Biochemist: Which surface of the target does this nanobody cover?

Structural biologist: A patch of helix, strand and loop on a Clostridium protein containing a Phage-Barnase-EndoU-ColicinE5/D-RelE like nuclease 3 domain. Our sequence may be just one domain of it. All structures and outcomes here are model predictions, so experiments could disagree.

Biochemist: I number each chain sequentially, without an antibody scheme.

The target is: MVDLKRYHRIGRIPKGVSAIVGFTYSGNVYASPGVLKHIRKRHSKQLSKKILCNLESTIKDIIQSPHFVGVNVSSKGVSLELIKKIDLPILLALDIDKKQNYIYVASMYPISSSKVENRIHNGKLMKIKF

The starting nanobody is: DVQLVESGGGVVQPGGSLRLSCVASGYTSSIYWVGWYRQAPGKEREKVAHIWAGGYTDYADSAKGRFTISRDESKNTVYLQMNSLRPEDTAAYYCRAYVLYADRSYWGQGTLVTVSS

The two are predicted to dock like this:
Amino acid sequence: MVDLKRYHRIGRIPKGVSAIVGFTYSGNVYASPGVLKHIRKRHSKQLSKKILCNLESTIKDIIQSPHFVGVNVSSKGVSLELIKKIDLPILLALDIDKKQNYIYVASMYPISSSKVENRIHNGKLMKIKF
Amino acid sequence: DVQLVESGGGVVQPGGSLRLSCVASGYTSSIYWVGWYRQAPGKEREKVAHIWAGGYTDYADSAKGRFTISRDESKNTVYLQMNSLRPEDTAAYYCRAYVLYADRSYWGQGTLVTVSS
């Protein structure tokens, strides 16, 4: 359950993304107070210094204009995956709260080009044309 | 589980049109995308078009400008409108649906399209 008083809105899902995944009623994406610290703790060795120094703006940029869109389904639920090729392909994972129709930043990390190609081939990622 | 039944194939002259239908039944609320694929004799099965859960469409280069994928959700039906048909469009056409929560796709049995002068 997201407490919106403690979370801030970090972006909005574009219509092009919603057209692929078919859910996101408000389109707003929220960030918990600690999510940037969590990303640094988990992925600082994998992310470039430019990205690490600009985490929030990088997250906003990926939300606004991703290059690839997909979803991941696990025992915890559904996450939206937005990928943008910056210095490497960077994956922004967004958790979806279906009960409250909200989207939250979960993590951000690099993904190999071969994994992107495999996921496109398997129909799990869609390249966005704007 | 999802069942897919294609219809609308047939024989048509070059330059003609056909509309294929794919009726889905079963657990259809979890469909992430529906696509049309085709297989000509002696060739591998290839993507023609997809329509995604939110309505986004994408096409193979060979289909762009000539084919249109669309959906009528009230009938659980996806259409492929094929215009300006060419002999190289001759193939068996298959409907494919990817079901997100099952993490798998389902295929129809196919419908034959023959474009001959």

Substitutions are always in the nanobody, and each trial is compared with the best so far, the working design. Should A53K, in CDR2, go into affinity maturation?

Structural biologist: No, it is predicted to undermine binding. Neither the starting nanobody nor this variant has a reliable modelled position on the target, so contacts cannot explain why.

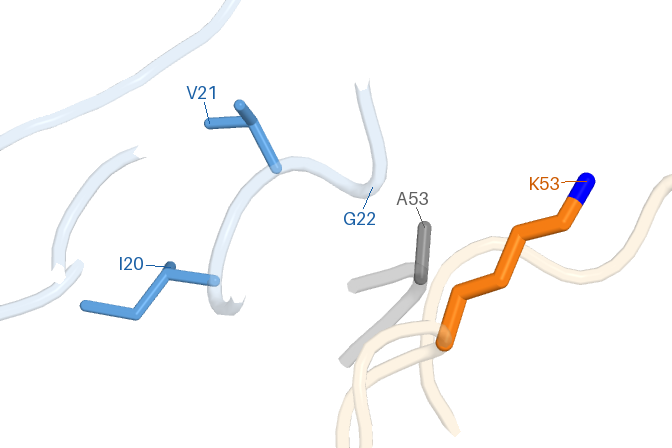
A53K near target I20, V21 and G22, with the old side chain gray, the new one orange and target residues blue. Each close-up shows one of several predicted models, with close polar atoms joined by dashes; the description keeps to bonds found in a majority of the models.

Biochemist: Could Y101T, in CDR3, weaken the interaction?

Structural biologist: Yes, the prediction is weaker. A large aromatic ring gives way to a small polar side chain, but the nanobody's placement is uncertain with either.

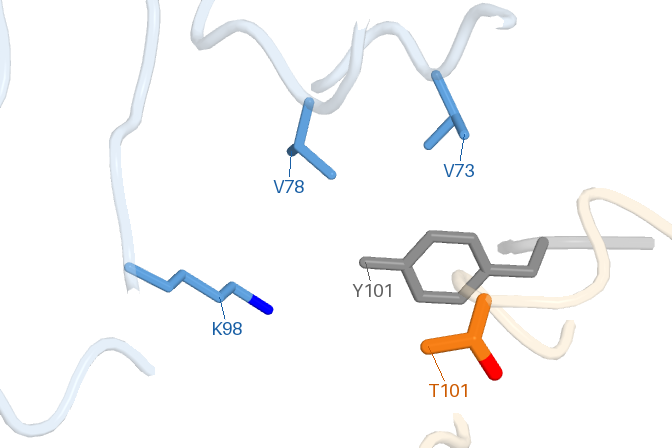
Y101T with target V73, V78 and K98.

Biochemist: Does the Y32F variant, in CDR1, hold on more tightly?

Structural biologist: Seemingly not; its modelled grip loosens. Only a hydroxyl is removed, and without a settled complex I cannot say what it was doing.

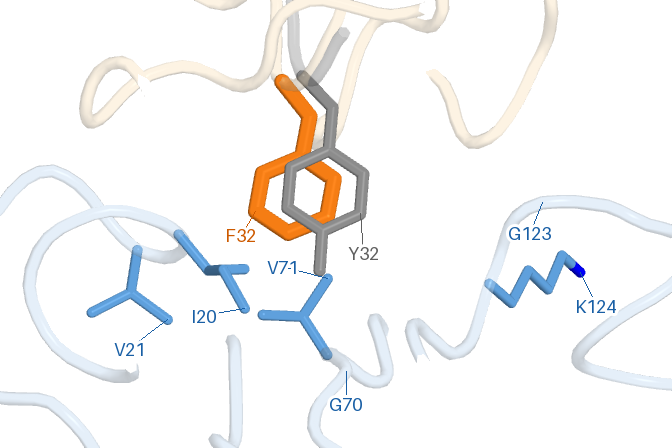
Y32F with target I20, V71 and K124.

Biochemist: How does binding shift, if at all, with W52F in CDR2?

Structural biologist: Predicted binding stays about level. The smaller ring leaves the docking just as uncertain, so we keep the tryptophan.

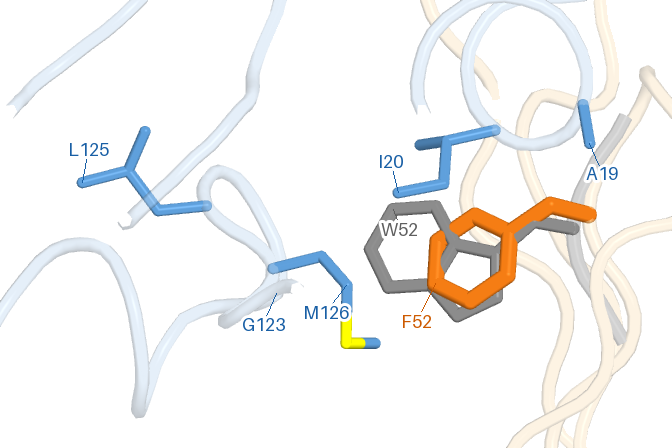
W52F with target A19, I20 and M126.

Biochemist: Should Y32F+A53W+Y101T go forward?

Structural biologist: No, it is expected to hurt binding. Y32F and Y101T each do poorly alone, and combining them with a bulky residue at 53 brings no dependable interface.

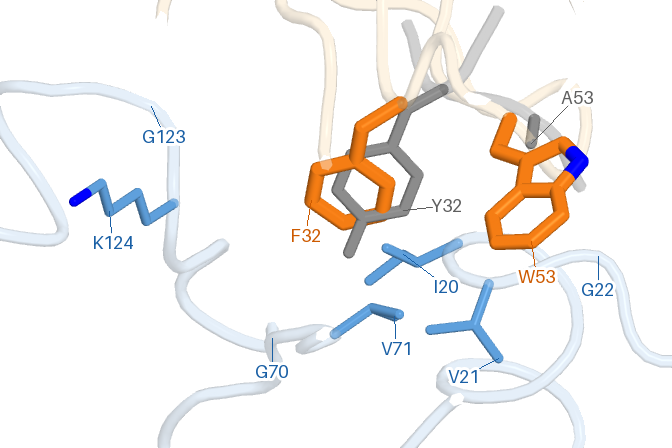
Y32F+A53W with target I20, V21, G22 and V71.

Biochemist: Could D103W, in CDR3, weaken the interaction?

Structural biologist: Yes, the model suggests so. A negative charge becomes a large hydrophobic ring, though there are no trustworthy contacts to compare.

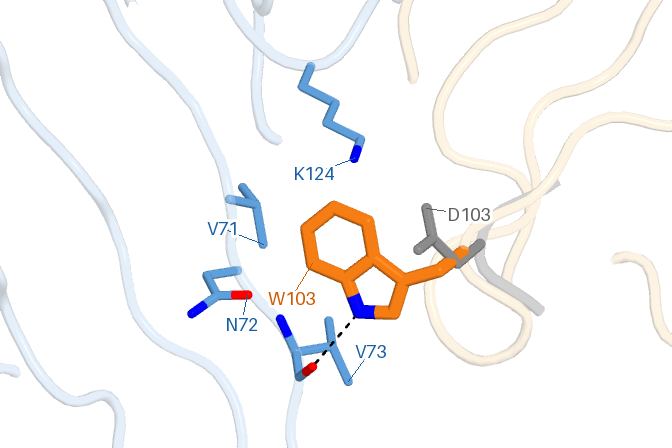
D103W with target V71, V73 and K124.

Biochemist: Does Y32V+W33I+G55T grip more tightly?

Structural biologist: No, the predicted grip is looser. CDR1 loses aromatic rings and CDR2 a flexible glycine. With the complex still unresolved, I cannot apportion blame.

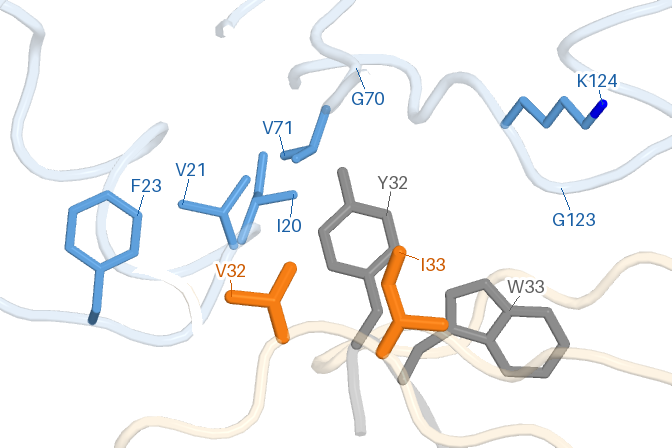
Y32V+W33I with target I20, V71 and G123.

Biochemist: How does binding shift with V34I+W52Y+Y98W, spread over the three CDRs?

Structural biologist: Upward, by prediction, and this becomes the working design. The nanobody now takes up a defined position. Its Y52 lies against target I20 and M126, hydrophobic partners that suit a ring, while W98 rests on target N122 and K124. I34 makes no lasting contact. The substitutions arrive together, so none earns individual credit.

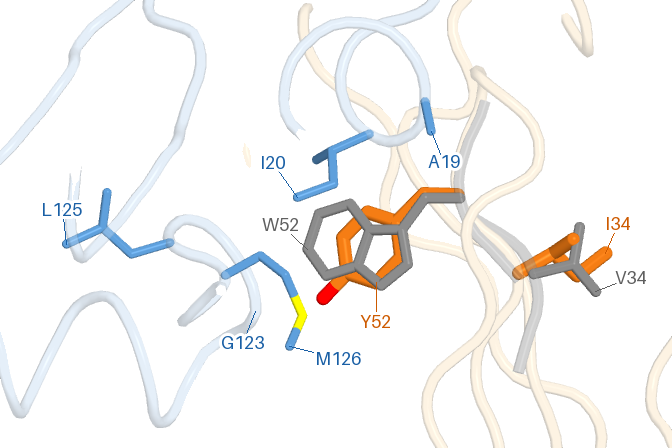
W52Y+V34I with target I20, L125 and M126.

Biochemist: On that background, should Y32F go into maturation?

Structural biologist: No, predicted binding falls. Y32 sits against target I20 and V71, and with phenylalanine the defined docking disappears. Those hydrophobic neighbours ought to suit either ring, so the contacts leave this unexplained.

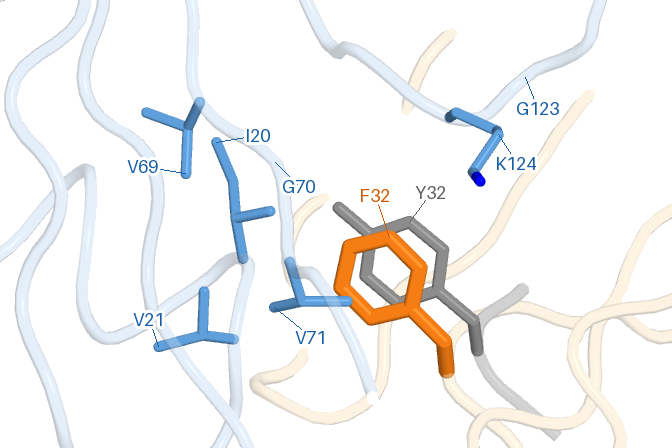
Y32F with target I20, V21, G70 and V71.

Biochemist: Could L100Y, in CDR3, weaken the interaction?

Structural biologist: Yes, it likely does in the model. L100 nestles against target V71 and V73, a natural aliphatic match, whereas the tyrosine variant has no reliable placement. Perhaps the longer, rigid side chain fits poorly there.

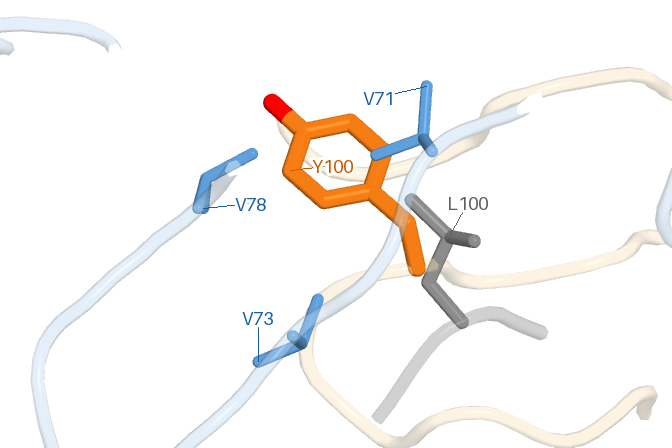
L100Y with target V71, V73 and V78.

Biochemist: Does Y32F+A53K hold on more tightly?

Structural biologist: Its computed grip loosens, and the docking becomes uncertain. Besides Y32's contact with target I20 and V71, the working design has A53 grazing target I20, V21 and G22. A long, charged lysine may be unwelcome there, but Y32F alone already produces a setback.

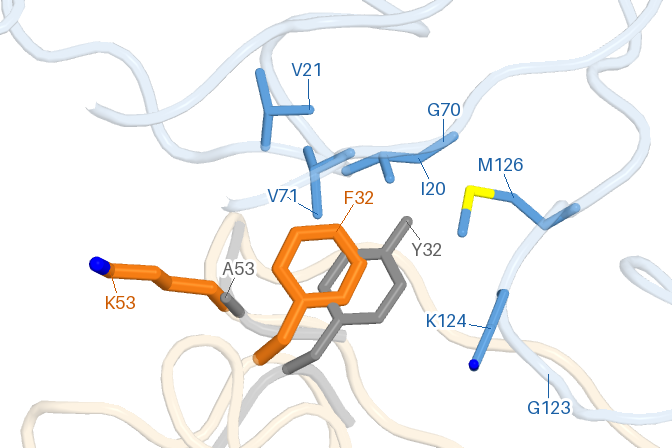
Y32F+A53K with target I20, V21, V71 and M126.

Biochemist: What happens to binding with D58Y, in CDR2?

Structural biologist: It is predicted to stay much the same. Aspartate and tyrosine both lean on target M126, so the ring apparently adds little. We keep D58.

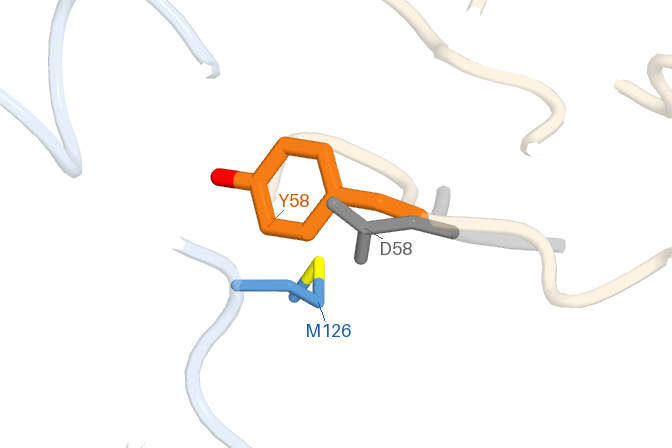
D58Y with target M126.

Biochemist: Should G55S+Y56N+Y101W go forward?

Structural biologist: No, predicted binding drops sharply, and the defined complex is lost. In the working design, G55 and Y56 hydrogen-bond backbone to backbone with target A19. Y56 also covers target A19, I20 and M126, and Y101 meets target V73. Serine could disfavor the backbone shape glycine allows, and asparagine offers less hydrophobic surface, but tryptophan may contribute too.

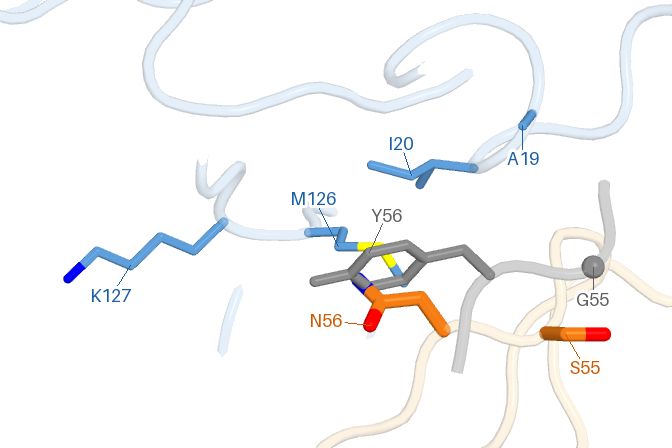
Y56N+G55S with target A19, I20 and M126.

Biochemist: Could I31F+Y32F, in CDR1, weaken the interaction?

Structural biologist: Unlikely; it is predicted to strengthen it greatly, and the pair joins the working design. F32 keeps the tyrosine's contacts with target I20 and V71 and adds G70. In CDR3, R96 gains a hydrogen bond to the backbone of target N122, and W98 reaches target G123.

Position 31 has no persistent target contact before or after. Since Y32F alone does worse on the same background, F31 may reshape or support the loop. I31F is not tried alone, though, so the gain belongs to the pair.

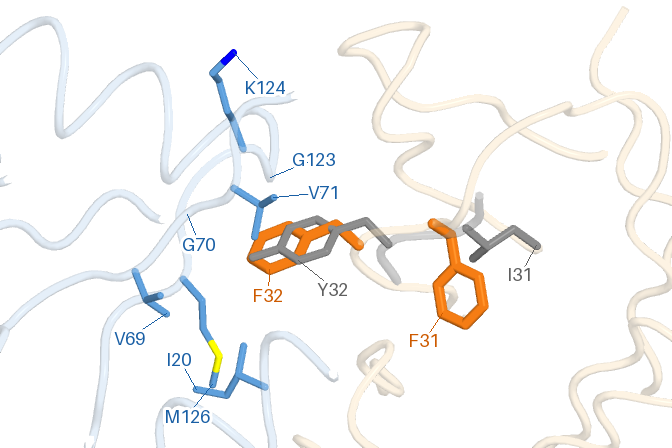
Y32F+I31F with target I20, G70, V71 and M126.

Biochemist: Does W98Y, restoring the original CDR3 residue, hold on more tightly?

Structural biologist: Seemingly not; the modelled grip slackens, so W98 stays. Both rings lie against target N122, G123 and K124, but with tyrosine, R96 loses its hydrogen bond to the target N122 backbone. The broader tryptophan may hold this part of the interface in register.

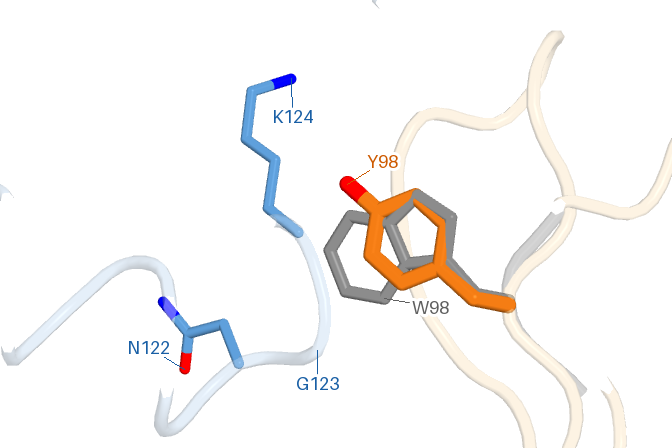
W98Y with target N122, G123 and K124.

Biochemist: How does binding shift with Y101T on the present working design?

Structural biologist: Upward in the prediction, so we carry it forward. By this stage Y101 has no stable target contact, and threonine just brushes target V73. So light a touch hardly explains the gain. The same substitution sets the starting nanobody back, so its value seems to depend on the surrounding interface.

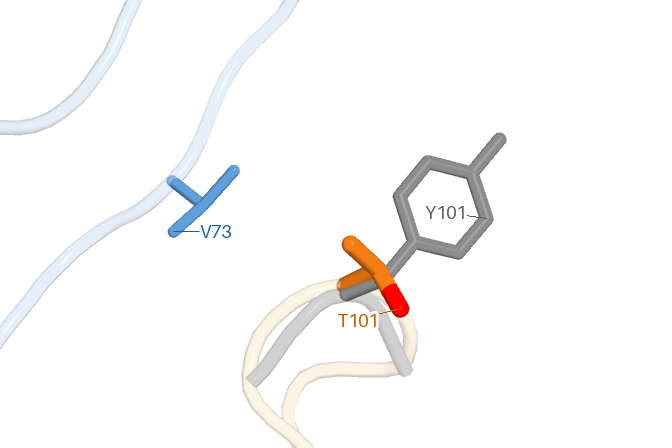
Y101T with target V73.

Biochemist: Should F32G+Y56L+L100M, one in each CDR, go into maturation?

Structural biologist: No, it is predicted to undermine binding severely, leaving no credible docking. In the working design, F32 now touches target I20, G70, V71, K124, L125 and M126, and glycine has no side chain to fill that space. Leucine replaces the Y56 ring lying over target A19, I20 and M126, and flexible methionine replaces L100 beside target V71 and V73. Losing F32 looks costly, but this trial cannot separate the effects.

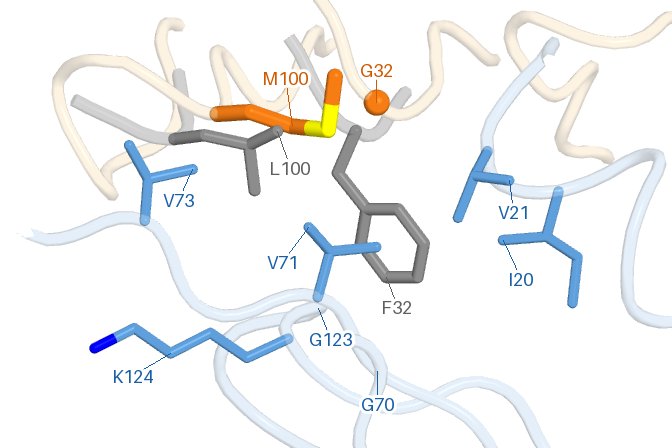
F32G+L100M with target I20, V71, V73 and K124.

Biochemist: Which design comes out best overall?

Structural biologist: The one carrying I31F+Y32F+V34I+W52Y+Y98W+Y101T. Its predicted binding is far better than the starting nanobody's, and its interface is modelled with confidence.

Its sequence is: DVQLVESGGGVVQPGGSLRLSCVASGYTSSFFWIGWYRQAPGKEREKVAHIYAGGYTDYADSAKGRFTISRDESKNTVYLQMNSLRPEDTAAYYCRAWVLTADRSYWGQGTLVTVSS

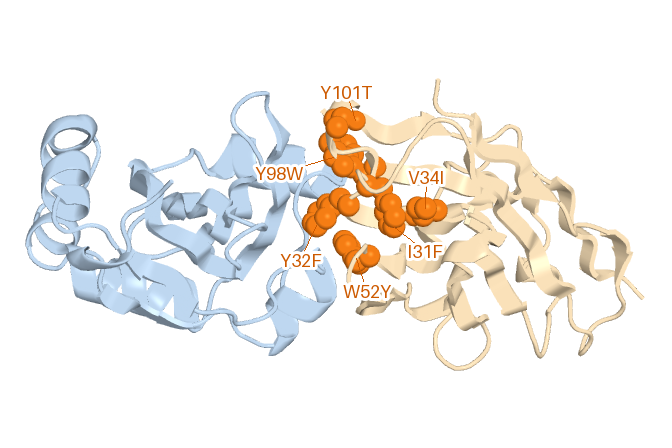
The whole final complex, with the target pale blue, the nanobody pale orange and side chains that differ from the start as orange spheres.

Biochemist: So what does this target want from a binder?

Structural biologist: The predictions favor aromatic rings over its hydrophobic patch around I20, V71 and M126. The nanobody supplies F32, together with F31 behind the interface, plus Y52 and Y56. Leucine at 100 suits target V71 and V73, and tryptophan at 98 does better than tyrosine against target N122 to K124.

Exposed target backbone provides the polar anchors. Nanobody G54 pairs with target I20, G55 and Y56 with A19, W33 with G123, and R96 with N122. In the final model, nanobody D103 forms a salt bridge with target K124, and D58 with K129, although tyrosine at 58 does about as well in an earlier design.

The predictions discourage tyrosine at 100 and lysine at 53, as well as combinations that strip the rings from 32 or 56 or replace G55. They favor phenylalanine at 32 and threonine at 101 only in context, so a substitution that disappoints in one design can merit another trial once its surroundings change.